The target is a nucleoside 2-deoxyribosyltransferase from the Pseudomonas syringae group. Its binding site combines a β-strand, the helices on either side and nearby loops, presenting backbone groups, nonpolar patches and charged side chains.

Target sequence: MTLGRTPHETAQQIYSMNVAMIHRCAAVLVNLNVFRGLEPDSGSAFEVGMAVALNKPVWAYFEPVTSLRELVSHDEHGFDRDGFMVEDFDLPRNLMLACSWAGTSSTVELGAEALARYLNGLKVMPGE

Starting sequence of the 78-residue minibinder: MRVRYSRSGVLRLRDPSDLEELAAAIEEAMDRLGSVSSDEAILGILDVELDGWRIEFHIEYYPATNEVRVNAYAERID

Backbone model:
Amino acid sequence: MTLGRTPHETAQQIYSMNVAMIHRCAAVLVNLNVFRGLEPDSGSAFEVGMAVALNKPVWAYFEPVTSLRELVSHDEHGFDRDGFMVEDFDLPRNLMLACSWAGTSSTVELGAEALARYLNGLKVMPGE
Amino acid sequence: MRVRYSRSGVLRLRDPSDLEELAAAIEEAMDRLGSVSSDEAILGILDVELDGWRIEFHIEYYPATNEVRVNAYAERID
């Protein structure tokens, strides 16, 4: 309950709590499903960047696990309907995210199990 | 945006059948958040112990769009 707080002050508290959690945790499990368009949630992408910078494993979950070229409609020249080039790296998400994660799963519950196994055994192969 | 905060107890998981239990726990938490008479975004916290790790799930429910987002953070159990 945040009685007496403005919306901005509430947002500051949420931000601070999430940042502190990332500093304390050993690893993060992040939702990278597309959100309101063709990109993942920007807050989740920020947390990926922070975890990577702190040298902590990131496990992502999303579906379908297909390349951006298969996921995003484009013309014969590789441009989407808004005129932007669709990435052609055979990666299922923007390269900053896809090159940074330790592995992926299709659902959050599968991701939790896979992340725990990764952390314990270090033999889990990333799903791509 | 105002956020309502709720925290559940700890759920302990053991084997593959526990993944169905985890999925059910998340669904139940979402249903409970959605049944609250509020048009604000709601943050639920679910702690799960799995294979020596405590995984803290942050379940964000957005009533306006009926969307749920879940991120989680793992800590070693001491």

All structures and binding outcomes here are predictions drawn from modeled complexes, not measurements. Mutations are always in the binder, and each variant is compared with the parent sequence, the best design up to that point.

The first variant, L19A with E67R, is level with the parent sequence by the score and is not kept. In the binder's first helix, L19 rests against target E109 and E113, whereas alanine only grazes that surface. R67, in the third strand, loses the glutamate's contact with target F35. Both losses appear tolerable in this setting.

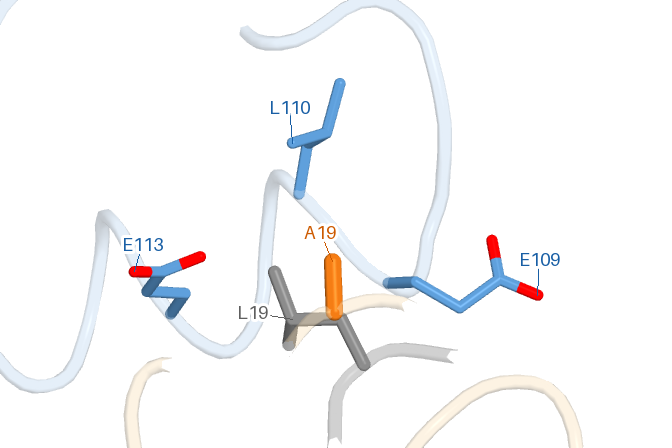
L19A beside target E109, L110 and E113, with the old side chain gray, the new one orange and target residues blue. Throughout, dashed lines are the polar contacts of just the one model drawn; some don't hold up in repeat predictions, and the text doesn't count them.

V3Y with D18A is inferior by the score. The loop residue V3 touches target I14, a small nonpolar contact that tyrosine fails to keep. Binder position 18 engages the target in neither form, so any part it plays is probably indirect.

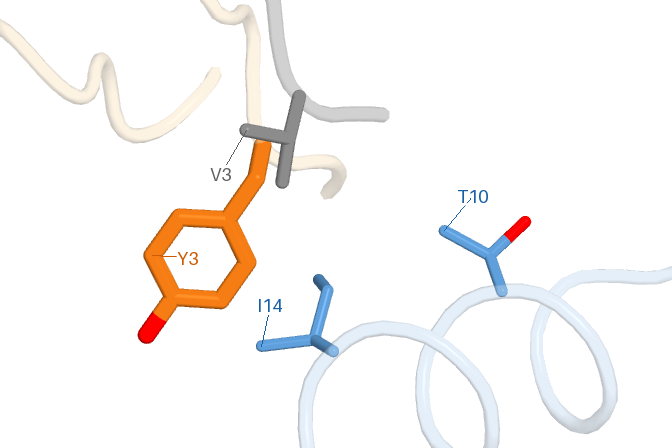
V3Y with target T10 and I14.

Combining D51L and R69F gives an inferior variant, which docks differently. Binder D51, in a loop, loses its backbone hydrogen bond to target N120. In the third strand, R69 had lain against target F35 and formed a salt bridge with D41. Phenylalanine cannot pair with a carboxylate, and here it holds no lasting contact at all.

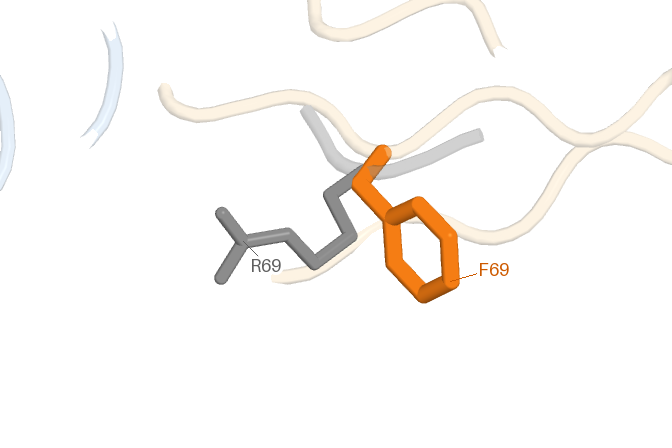
R69F, with the old binder laid onto the new pose and no target residue near enough to draw.

The variant carrying I55L, E56A and A74W is far inferior and yields no reliable model of the complex. In the parent sequence, second-strand residues I55 and E56 touch target A112 and M21, while A74 pairs backbone to backbone with target A26 and A27. Tryptophan may crowd this close strand pairing, although the three effects cannot be separated.

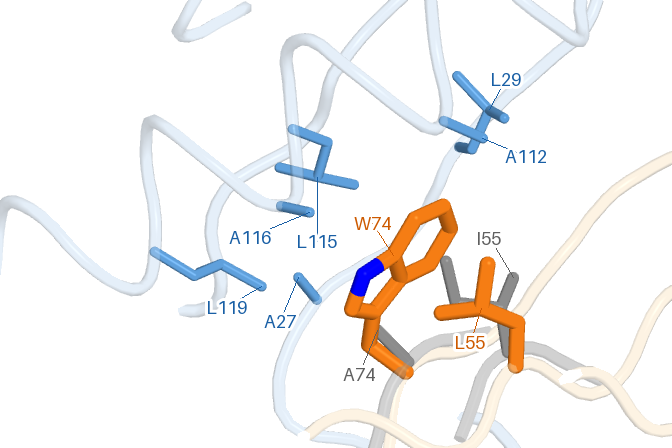
A74W and I55L among target A27, L29, A112, L115, A116 and L119.

A24E, V70I and E75R together are superior by the score and become the parent sequence. Binder position 24 stays clear of the target. In the third strand, I70 keeps the backbone hydrogen bond to target Y61 but lacks valine's contact with V108. R75 gives up a salt bridge with target R24 and only brushes C25 and A26. These contacts do not account for the gain.

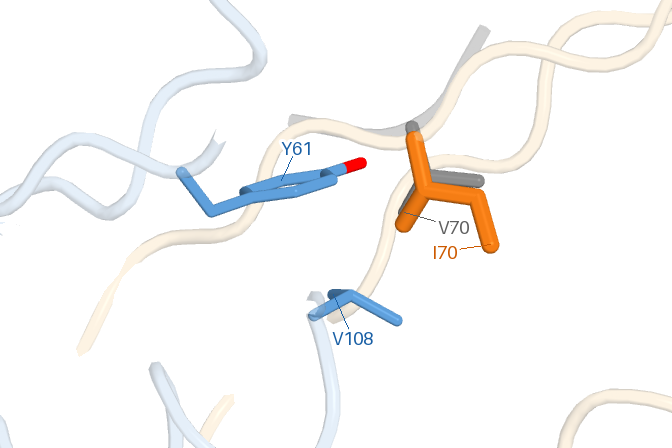
V70I near target Y61 and V108.

Y62I with R76S leaves the score essentially unchanged, and the parent sequence stays. I62, in the second strand, gains a contact with target F35. S76 removes a positive loop charge from beside target K123 but also loses the contact there, while binder W53 now reaches that lysine. Gains and losses may cancel.

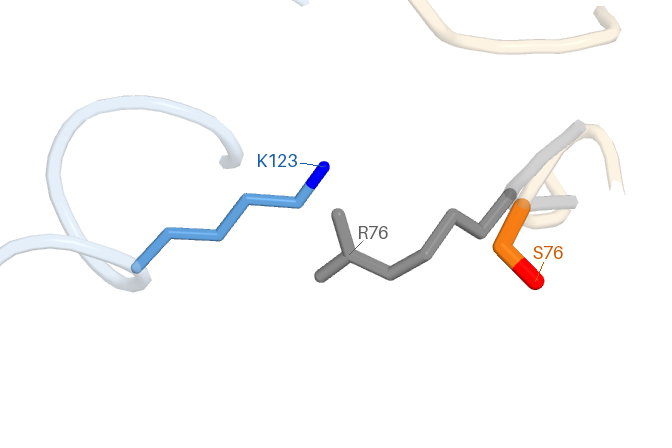
R76S next to target K123.

The combination A23I, R69M and I70L proves inferior. Binder I23 touches target E109 as alanine did, and L70 retains the bond to target Y61 while reaching V108. M69 lies against target N31, F35 and D41 but cannot make arginine's hydrogen bond to N31. That lost bond may contribute, as may the lost contact between binder F57 and target A112.

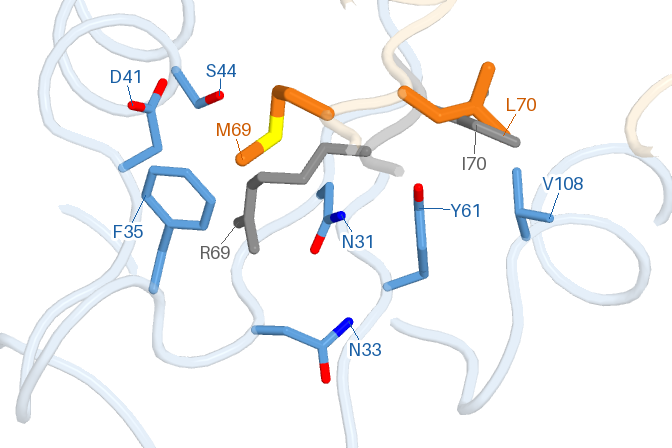
R69M and I70L with target N31, N33, F35, D41, S44, Y61 and V108.

With L50P, F57Y and N71L, the variant is far inferior, and its placement on the target is uncertain. In the parent sequence, L50 and F57 cover the target helix around A112, and N71 hydrogen-bonds to target S44 and the N31 backbone. Each mutation carries a risk: proline can disrupt the first strand, tyrosine brings a hydroxyl to a nonpolar patch, and leucine has no side-chain hydrogen bonds.

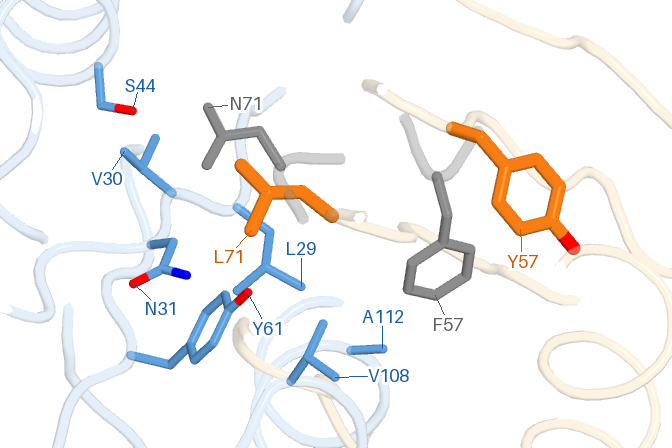
N71L and F57Y laid onto the earlier design's pose, with target L29, V30, N31, S44, Y61, V108 and A112.

L50M with R76P is superior and is carried forward. M50 keeps the contacts with target A112 and E113, while A116 is now met by binder D51. P76 removes the positive charge near target K123, which binder W53 then touches. Relief of repulsion may help, but serine removed the same charge without a net gain, so flexible methionine or rigid proline may offer something more.

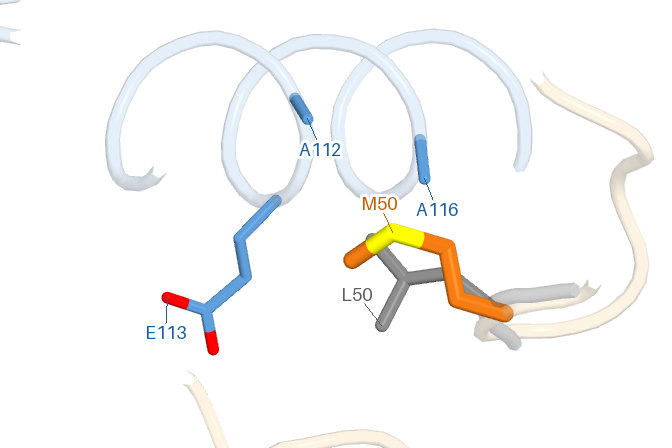
L50M against target A112, E113 and A116.

By the score, R69V with R75E is inferior. Binder V69 still touches target F35, and E75 turns a like-charge encounter with target R24 into a salt bridge while also reaching M21. The contacts look favorable and leave the decline unexplained, though valine lacks arginine's reach toward nearby polar groups.

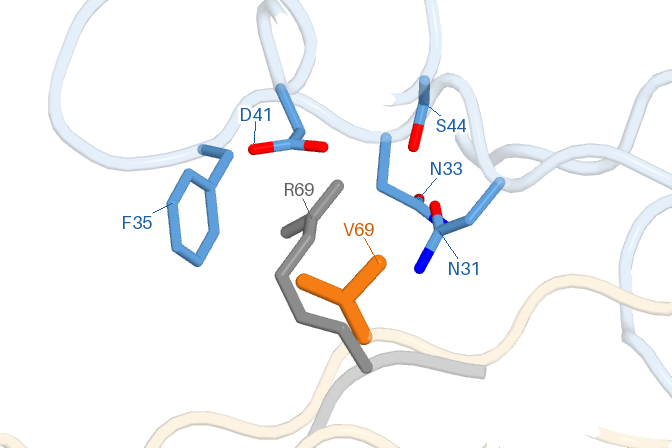
R69V with target N31, N33, F35, D41 and S44.

S17Y, A23Y and N71M produce a far inferior variant with a shifted pose. Binder Y17 reaches target E109, but L22 and Y23 in the first helix lose it. M71 lies among target V28, V30, S44 and E47 without either of asparagine's hydrogen bonds. Added nonpolar contact seems a poor substitute, and a bulky residue at binder position 23 may also displace the helix.

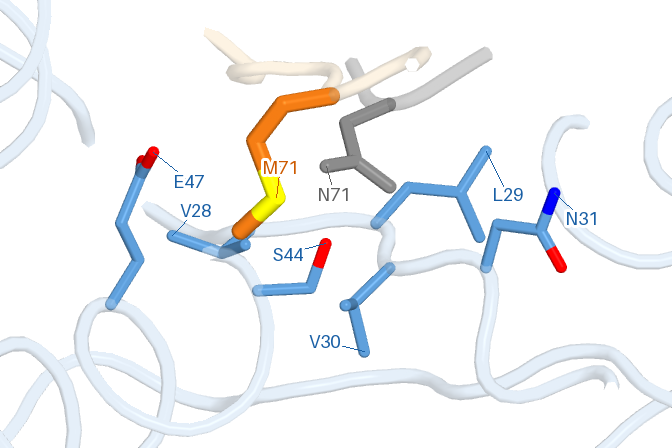
N71M among target V28, L29, V30, N31, S44 and E47.

The variant with I26F, E56Q and Y73D scores about the same as the parent sequence and is set aside. Binder Y73 had touched target M21, I22, C25 and V28 and hydrogen-bonded to E47, whereas aspartate merely skims I14. Binder F26 moves from target E109 to V108, and Q56 trades M21 for a hydrogen bond to S44. Because the binder docks differently, the tie does not show that tyrosine is dispensable in the original arrangement.

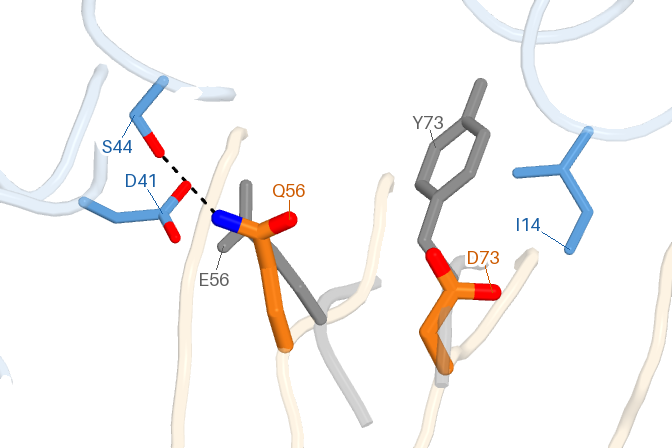
Y73D and E56Q, with the old binder laid onto the new pose and target I14, D41 and S44 drawn.

D51L with V68S is superior by the score and becomes the parent sequence. Binder D51 had placed a negative charge near target E113. Leucine removes it, lies along target E113, A116 and R117, and preserves the backbone bond to N120. Binder position 68 makes no lasting contact, but neighboring R69 gains a hydrogen bond to the target's N33 backbone. Either mutation could contribute, and the contrast with the earlier D51L variant suggests that R69F was the liability there.

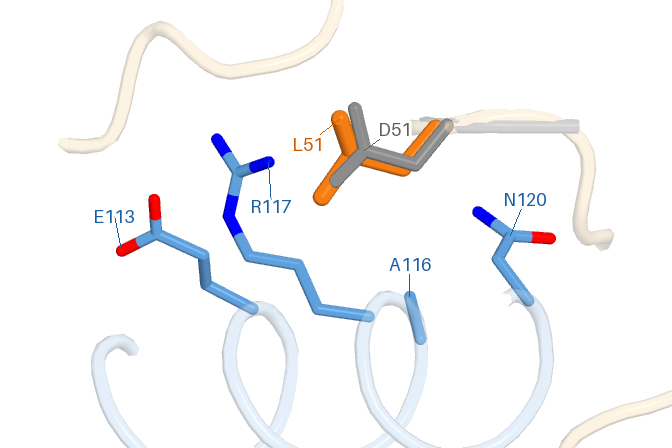
D51L along target E113, A116, R117 and N120.

L51R paired with R69F is inferior, and the binder shifts. Neither new residue holds a contact. The loop loses its grip on the target helix, possibly because arginine is repelled by target R117, and binder position 69 loses its links to target N31, N33 and F35.

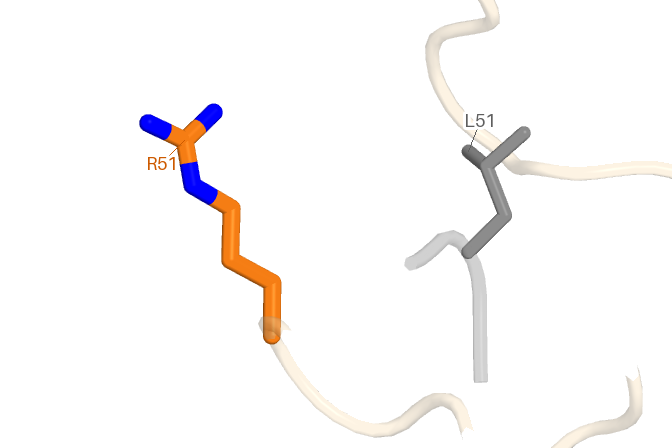
L51R, with the old binder laid onto the new pose and no target residue within drawing range.

V3Y, L19A and A72G also make an inferior variant. This time binder Y3 reaches target T10 and I14, while A19 exchanges target L110 and E113 for E109. G72 keeps its backbone pairing with target L29 but loses the methyl contact. Since L19A was tolerated earlier, suspicion falls on tyrosine, shared with another inferior variant, or on glycine loosening the third strand.

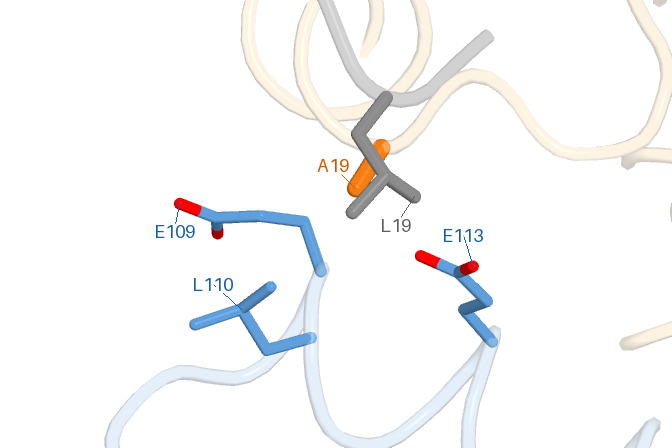
L19A with target E109, L110 and E113.

A23D with N71V is inferior by the score. Binder D23 sets a carboxylate beside target E109, where repulsion is likely. V71 makes only glancing contacts and loses the hydrogen bonds to target N31 and S44, in keeping with the other nonpolar replacements at this position.

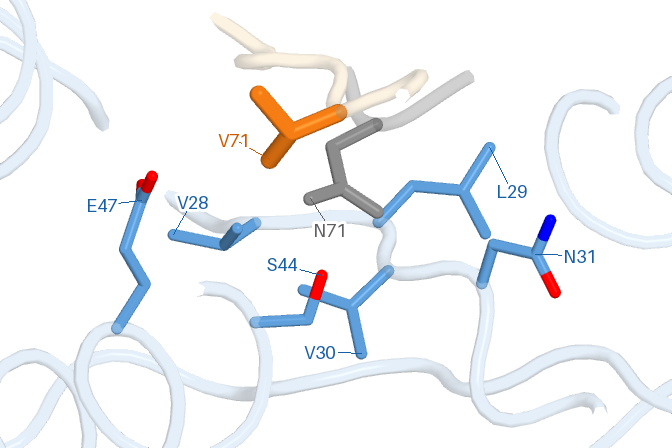
N71V among target V28, L29, V30, N31, S44 and E47.

The best design overall carries A24E, L50M, D51L, V68S, V70I, E75R and R76P. It is far superior to the start by the score, and its interface is predicted with confidence.

Final sequence: MRVRYSRSGVLRLRDPSDLEELAEAIEEAMDRLGSVSSDEAILGILDVEMLGWRIEFHIEYYPATNESRINAYARPID

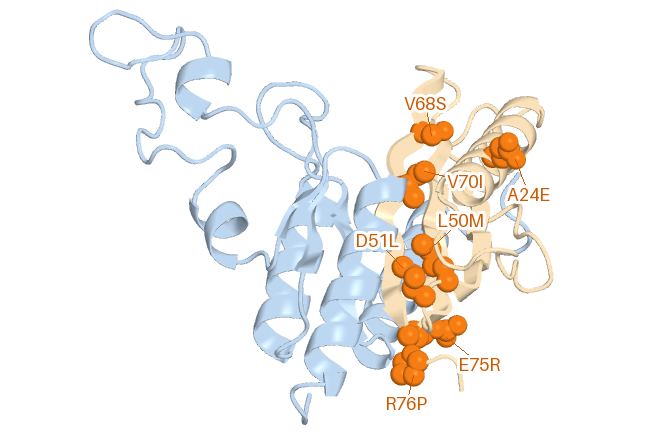
The final complex, with the target pale blue, the binder pale orange and side chains that differ from the start as orange spheres.

The predictions favor a binder whose third strand pairs with the target's backbone at A26, A27 and L29, with alanines at binder positions 72 and 74. Beside this pairing, binder N71 bonds to target N31 and S44, R69 reaches the N31–F35 stretch, I70 bonds through its backbone to Y61, and Y73 combines nonpolar contact with a bond to E47. Along the target helix from V108 to K123, the models favor nonpolar or aromatic side chains, supplied by binder M50, L51, W53, I55 and F57, with a small A23 against target E109.

Because mutations always came in groups, the cautions rest on patterns and chemistry. The predictions disfavor nonpolar replacements for binder R69 or N71, bulk or negative charge at 23, and charge at 51, and they cast doubt on tryptophan at 74, glycine at 72 and proline at 50. Preserving the strand pairing and its neighboring hydrogen bonds appears to matter more than adding contacts or restoring a salt bridge to target R24.